Biochemist: How does a binder grip a mostly helical surface where hydrophobic side chains lie among aspartates and arginines? It has to cover the greasy parts while accommodating both kinds of charge. That is the problem posed by this DUF1311 domain-containing protein from Xanthomonadaceae.

The target sequence is: MKSFTTLLLLLAGAAHADDHWCDLPRAHPLDAAMAVAMEASGGVTVDMHDAQGVAFDGWDAELNRLYRNVMQQFGDGVRAITLRDAQRAWLAWDRAETRSDLAQQAEGGSSGPLMVTALATQRRRARACTLHDMQGEP

The starting minibinder, of 89 residues, is: MVKSLEEIKEELKKLKKALKKLKKEIKKSPKSEEKKRKLLEKLRLISFDVNDLRWEVMDSESSEEERKKFIKKIEENIEKIKKIKKEIK

Predicted starting complex, target first:
Amino acid sequence: MKSFTTLLLLLAGAAHADDHWCDLPRAHPLDAAMAVAMEASGGVTVDMHDAQGVAFDGWDAELNRLYRNVMQQFGDGVRAITLRDAQRAWLAWDRAETRSDLAQQAEGGSSGPLMVTALATQRRRARACTLHDMQGEP
Amino acid sequence: MVKSLEEIKEELKKLKKALKKLKKEIKKSPKSEEKKRKLLEKLRLISFDVNDLRWEVMDSESSEEERKKFIKKIEENIEKIKKIKKEIK
């Protein structure tokens, strides 16, 4: 059915990331801080860029922390080796996605400066959830 | 003598601090909102490069060739920061 685009769950899918990271019962502190910072920006572009940059830095640090924790738990075996390979591939993919988004911004596409940063943050937020689930037990 | 990996990690920490400081300087500057936005966009690109470099350094085996590459990238980003500082004066 050509109207599968009417499902537009792609838009609803984007909203799924905003409520509770990784299906946890409470909002992640980084998401809560982002919401506060965006509200405080009052729509001022400079402050919105700042808020998105803080969120990006926070989720990148959280991704790094989770990755290091899982690698420490996995030790030196095949799980650690394969996870390192997977993380390297993810980083290469993320870099390529950012370059693609920036190129579209330069050509006047739908990706604006705020969108490029937001997408990079969401990729980190999603990858962090995958790594969080790998920690398994406390 | 090529800097050690630990010295490179320390320089990256200083570089990240410099980016945070420069962001504050841009926001406080008397430039128009349009000019500030453009400067912050340039700063974000530098932040992406520095972030990628931090991941590469963390994963490095510390070969001399890799360390030379990291140093060159750090120097390139320092020059970009200097250019932005000139634009806000």

Structural biologist: All the structures and binding outcomes here come from computation, not experiment. In the model, the binder's second helix makes most of the contacts, with help from the first. Each variant is compared with the reference, the best design so far.

Biochemist: What happens with L40F and D52I, both in the second helix?

Structural biologist: Computed binding goes down sharply. In the reference, binder Leu40 rests against target Val46, while binder Asp52 forms a salt bridge with target Arg95, close to the target's like-charged Asp94. The variant has no reliable placement, so extra bulk or the lost salt bridge could be responsible.

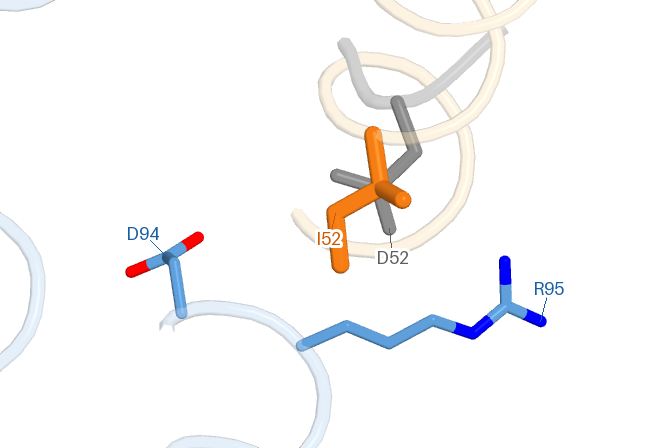
D52I is shown near target Asp94 and Arg95, with the old side chain gray, the new one orange and target residues blue. Each close-up shows one of several predicted models, with close polar atoms joined by dashes; a bond that most other predictions lack is treated as absent in the text.

Biochemist: What about F48I with D59S?

Structural biologist: That pair is strongly disfavored by the calculation. Binder Phe48 normally covers target Phe56, Thr98 and Val116, and binder Asp59 pairs with target Arg84 and Arg88. An aromatic ring and a charge disappear together, and without a trustworthy complex I cannot say which matters more.

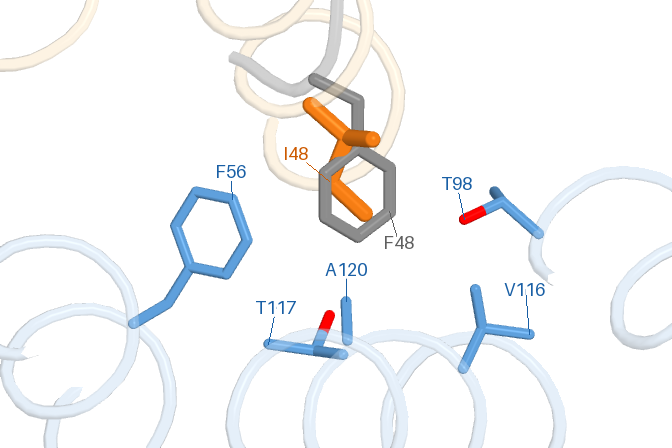
F48I is shown with target Phe56, Thr98, Val116, Thr117 and Ala120.

Biochemist: And K27Q with E56A?

Structural biologist: This variant is predicted to bind worse. Lys27, in the binder's first helix, touches target Val46 and forms salt bridges with Asp47 and Asp50; glutamine offers only a hydrogen bond to Asp50. Binder Ala56 loses the glutamate's pairing with target Arg95. Binder Asp49 picks up that arginine, but apparently cannot make up for the combined losses.

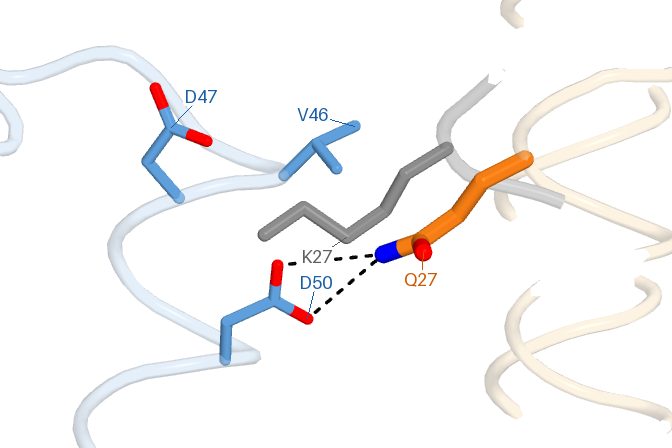
K27Q appears beside target Val46, Asp47 and Asp50.

Biochemist: How does D59Y fare alone?

Structural biologist: Computed binding goes down. The tyrosine lies against target Tyr67, Gln87 and Arg88, giving up the aspartate's salt bridges, and binder Lys27 loses its bridge to target Asp47. The ring's packing seems not to repay those costs.

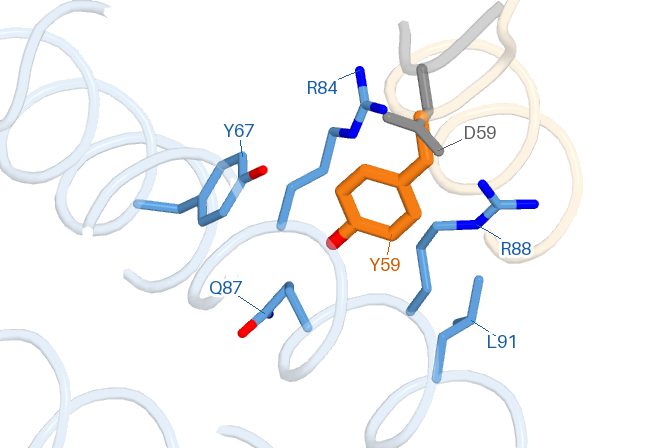
D59Y is shown among target Tyr67, Arg84, Gln87, Arg88 and Leu91.

Biochemist: What do L40N and W55Y do?

Structural biologist: The variant is predicted to bind far worse. Binder Trp55 ordinarily nestles among target Leu63, Asn64, Tyr67, Gln87 and Leu91 and hydrogen-bonds to Asp60. Tyrosine may not reproduce that fit, but asparagine also replaces a hydrophobic partner of target Val46. No dependable pose emerges to distinguish these explanations.

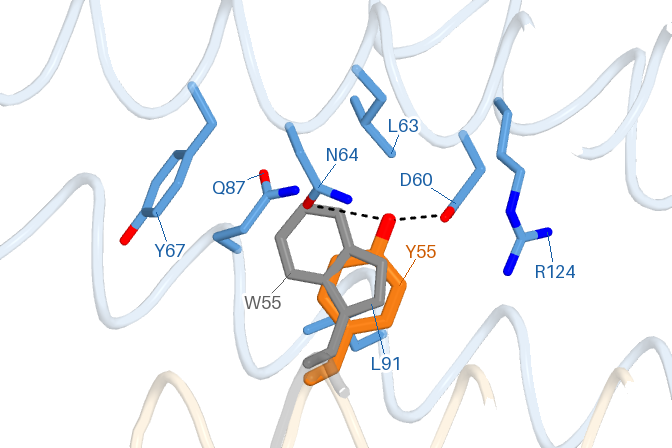
W55Y is shown with target Asp60, Leu63, Asn64, Tyr67, Gln87, Leu91 and Arg124.

Biochemist: And R44S together with W55V?

Structural biologist: They are heavily disfavored, and the binder's position becomes uncertain. Binder Arg44 only grazes target Gly53 and Thr117 in the reference, so I suspect the loss of the large indole at 55, though this pair cannot establish that.

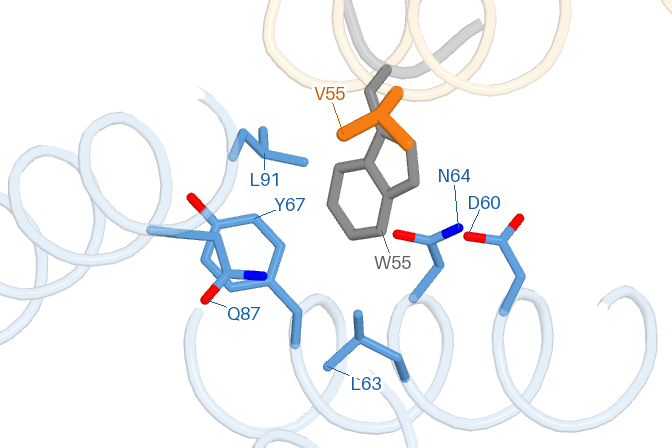
W55V appears among target Asp60, Leu63, Asn64, Tyr67, Gln87 and Leu91.

Biochemist: What about L45Y and K73V?

Structural biologist: The calculation disfavors them. Binder residue 45 contacts target Leu102 as either leucine or tyrosine, while residue 73, in the binder's third helix, has no lasting contact either way. Elsewhere, binder Lys27 loses its bridge to target Asp47, and binder Asp59 its backbone hydrogen bond with target Arg84. Contacts at the mutated positions don't explain the decline.

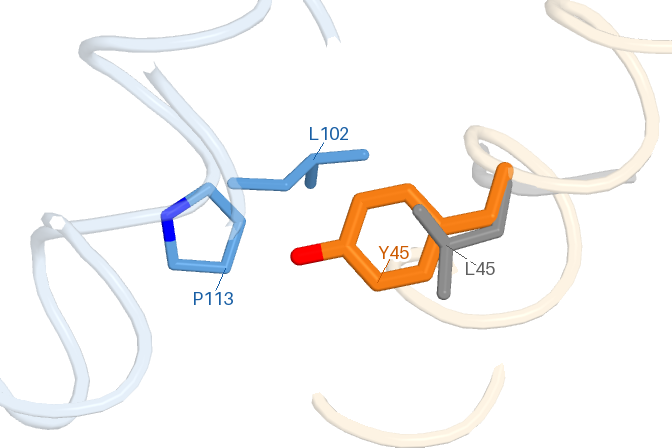
L45Y is shown near target Leu102 and Pro113.

Biochemist: What does W55L do by itself?

Structural biologist: Computed binding falls steeply, leaving no credible docked arrangement. This isolates the binder's tryptophan. Leucine is hydrophobic too, so I infer that the site needs more: the indole's broad face, its hydrogen bond to target Asp60, or both.

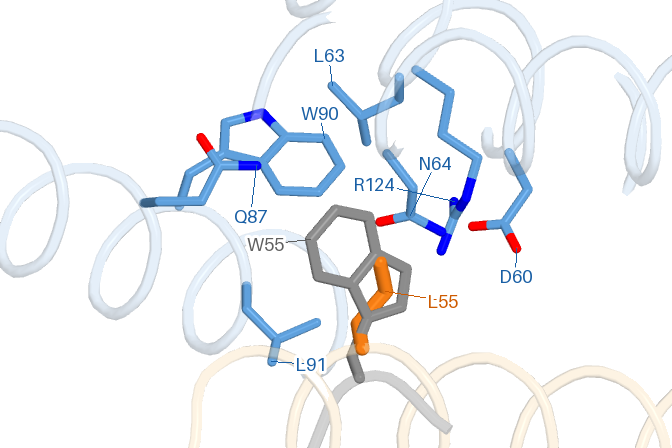
W55L is shown with target Asp60, Leu63, Asn64, Gln87, Trp90, Leu91 and Arg124.

Biochemist: And K27E combined with W55V?

Structural biologist: That variant is predicted to bind far worse, and its contacts cannot be assigned reliably. Besides removing the indole, it puts a negative charge where binder Lys27 meets target Asp47 and Asp50. Repulsion is plausible, but losing tryptophan could suffice.

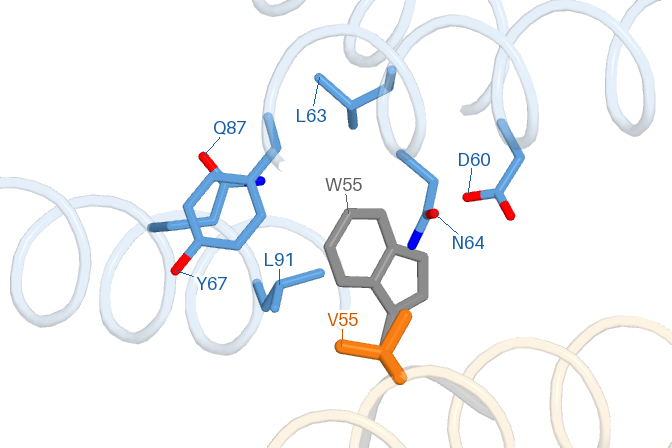
W55V, with the variant laid onto the reference pose, is shown near target Asp60, Leu63, Asn64, Tyr67, Gln87 and Leu91.

Biochemist: How about N51D?

Structural biologist: It is disfavored by the calculation. Binder Asn51 leans on target Phe56 and hydrogen-bonds to Asp60. Aspartate keeps the ring contact, but lacks the amide's hydrogen-bond donor and brings negative charge near target Asp57 and Asp60. With the shape almost unchanged, that chemistry is the likely cause.

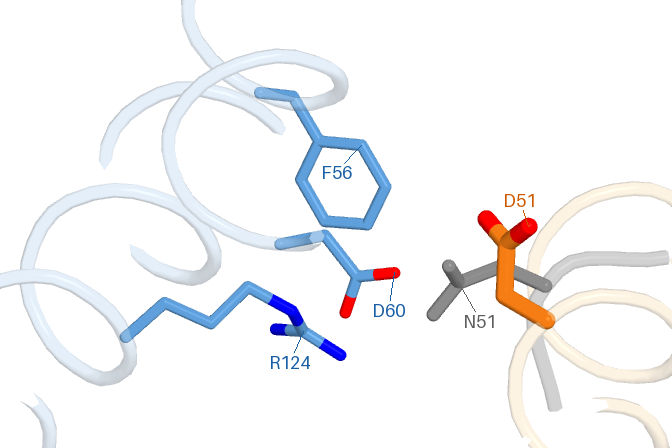
N51D appears beside target Phe56, Asp60 and Arg124.

Biochemist: What happens with D59L?

Structural biologist: Computed binding goes up, and this variant replaces the starting design as the reference. Leucine gives up the salt bridges to target Arg84 and Arg88, but sits against Tyr67, Gln87 and Arg88, with a backbone hydrogen bond to Arg88. Tyrosine reaches the same residues and is disfavored, so the advantage probably lies in the fit of a smaller, aliphatic side chain.

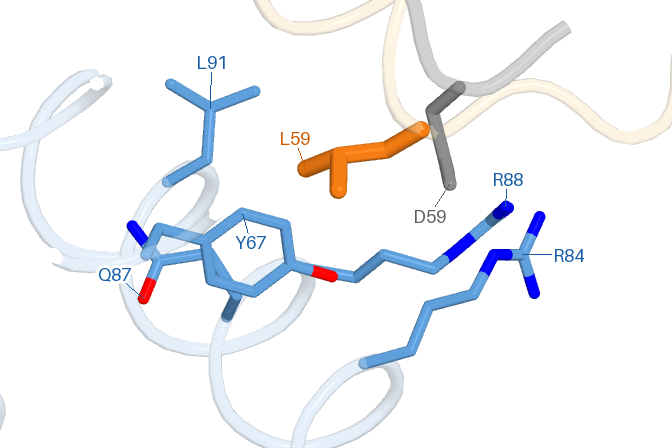
D59L is shown among target Tyr67, Arg84, Gln87, Arg88 and Leu91.

Biochemist: From that reference, what do R44K and L59K do?

Structural biologist: They are strongly disfavored, with no convincing pose. Binder position 44, which brushes target Gly53, Phe56 and Thr117 in the reference, keeps its charge. At binder position 59, lysine replaces the packed leucine with a positive charge near target Arg84 and Arg88. That looks more damaging, although neither mutation is isolated.

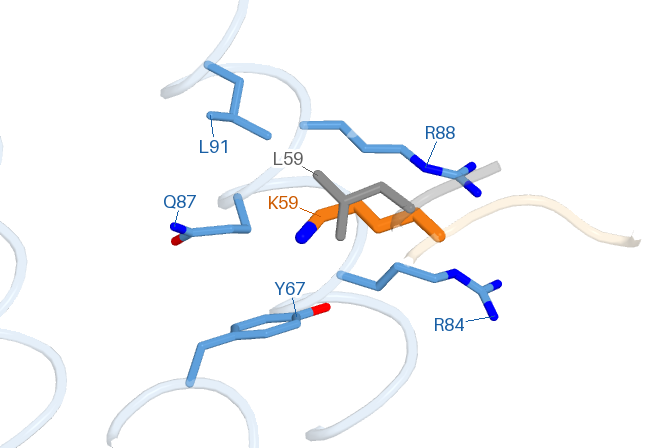
L59K is shown with target Tyr67, Arg84, Gln87, Arg88 and Leu91.

Biochemist: And M58L?

Structural biologist: Computed binding stays about level. Binder Met58 touches target Asn64 and Tyr67, whereas leucine reaches only Tyr67. A new salt bridge between binder Arg44 and target Asp57 may offset that loss. The reference keeps methionine.

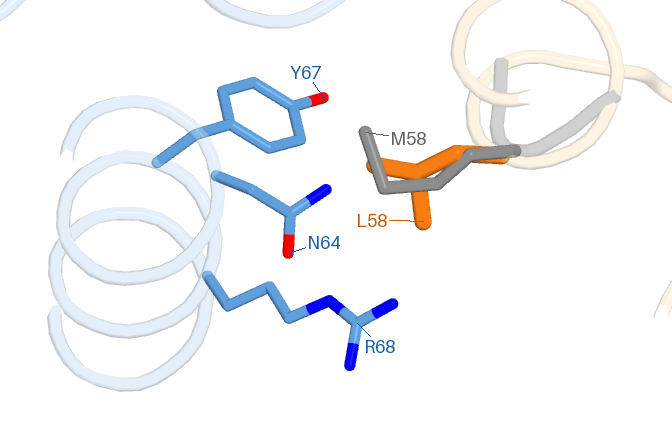
M58L appears near target Asn64, Tyr67 and Arg68.

Biochemist: What about E41L?

Structural biologist: It is predicted to bind about as well, and is not carried forward. Both side chains rest on target Pro113, suggesting that this contact doesn't depend on charge.

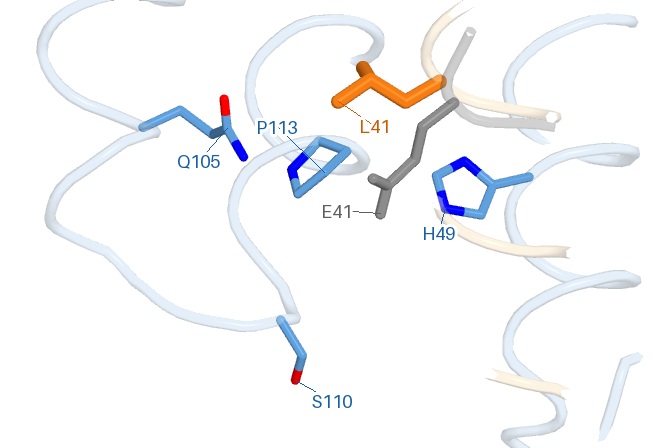
E41L is shown with target His49, Gln105, Ser110 and Pro113.

Biochemist: How does F48Y fare?

Structural biologist: The calculation has no real preference, so binder Phe48 stays. Tyrosine retains contact with target Phe56, Val116 and Thr117 and adds a hydrogen bond to Thr117, but loses Thr98 and Ala120. The polar gain may simply balance the lost packing.

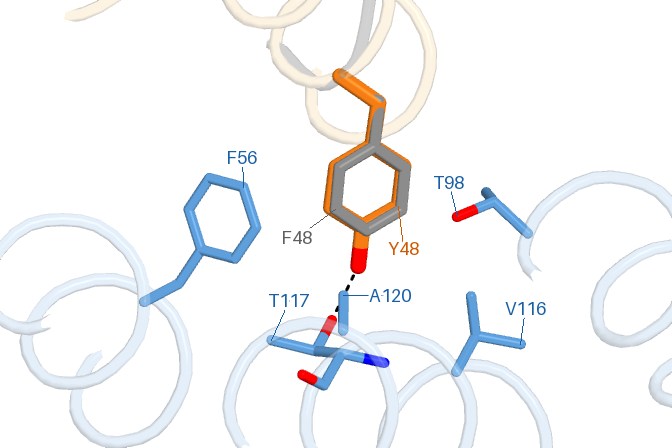
F48Y appears among target Phe56, Thr98, Val116, Thr117 and Ala120.

Biochemist: And K23R with S47Q?

Structural biologist: This variant is predicted to bind better and becomes the reference. In the binder's first helix, Arg23 preserves lysine's salt bridge to target Asp50 and adds packing against it. In the second, Ser47 has no persistent partner, while the longer Gln47 lies against target Phe56 and Asp57 and hydrogen-bonds to Asp57 and the Gly53 backbone. Binder Asn51 also gains a hydrogen bond to target Asp57, and binder Arg44 one to the backbone of target His49. Greater reach plausibly builds this network, but the credit belongs to the pair.

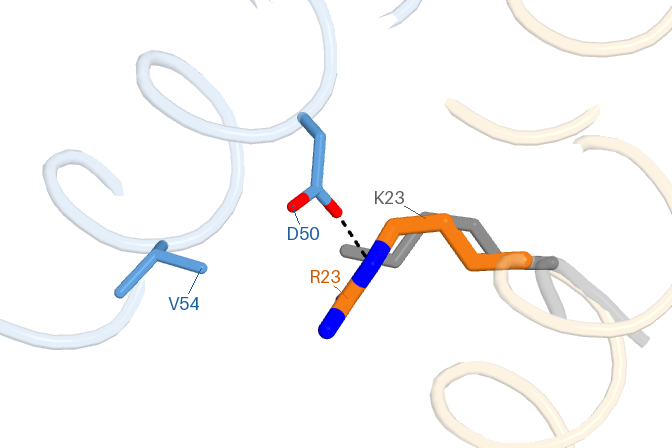
K23R is shown beside target Asp50 and Val54.

Biochemist: What do R44Q and R54E do?

Structural biologist: Computed binding goes up, and both are kept. Binder Gln44 still touches target Thr117 but lacks arginine's hydrogen bonds to it and to the His49 backbone. Binder Arg54 has no stable contact, and its replacement, glutamate, sits near the like-charged target Asp60. Binder Arg23, Glu33 and Glu41 gain packing against target Gly53, Val46 and His49, respectively, yet Arg23 loses its salt bridge and binder Gln47 its bond to the target backbone. These contacts don't readily explain the improvement.

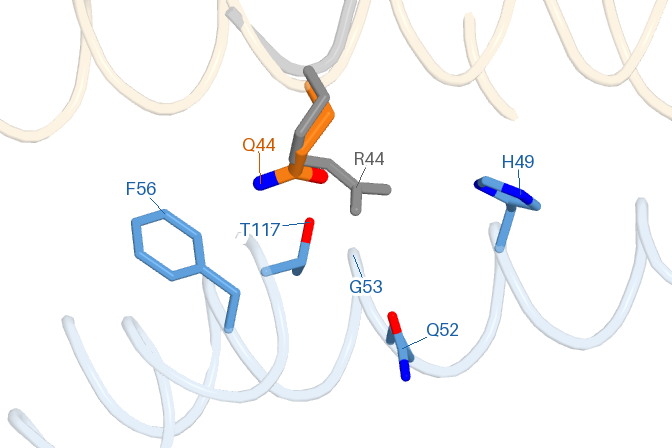
R44Q is shown with target His49, Gln52, Gly53, Phe56 and Thr117.

Biochemist: Which design comes out best overall?

Structural biologist: The one carrying K23R, R44Q, S47Q, R54E and D59L. It is predicted to bind far better than the starting design, with a confidently modelled interface.

Its sequence is: MVKSLEEIKEELKKLKKALKKLRKEIKKSPKSEEKKRKLLEKLQLIQFDVNDLEWEVMLSESSEEERKKFIKKIEENIEKIKKIKKEIK

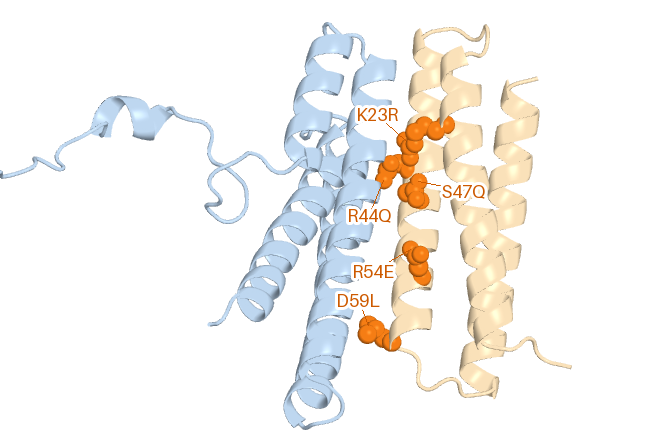
The whole final complex shows the target in pale blue and the binder in pale orange, with side chains that differ from the start as orange spheres.

Biochemist: So what does this target want from a binder?

Structural biologist: The predictions favor a helix anchored by tryptophan at binder position 55, spanning target Leu63, Tyr67 and Leu91 and hydrogen-bonding to Asp60. They favor leucine at binder position 59, even beside the target's arginines, and accept either phenylalanine or tyrosine at 48, against target Phe56 and Val116. The binder's leucines at 40 and 45 extend the packing to target Val46 and Leu102.

Near target Asp57 and Asp60, the favored design uses neutral amides: binder Asn51 and Gln47, the latter supported only together with Arg23. Binder Lys27 meets target Asp47 and Asp50, and binder Asp52 and Glu56 meet target Arg95, though none of these charges is tested alone. Binder Gln44 and Glu54 are favored as a pair, while positions 41 and 58 tolerate leucine.

The predictions argue against a smaller side chain at binder position 55, aspartate at 51, and tyrosine or probably lysine at 59. They favor hydrophobic groups that fit closely, bordered by polar side chains that can reach their partners.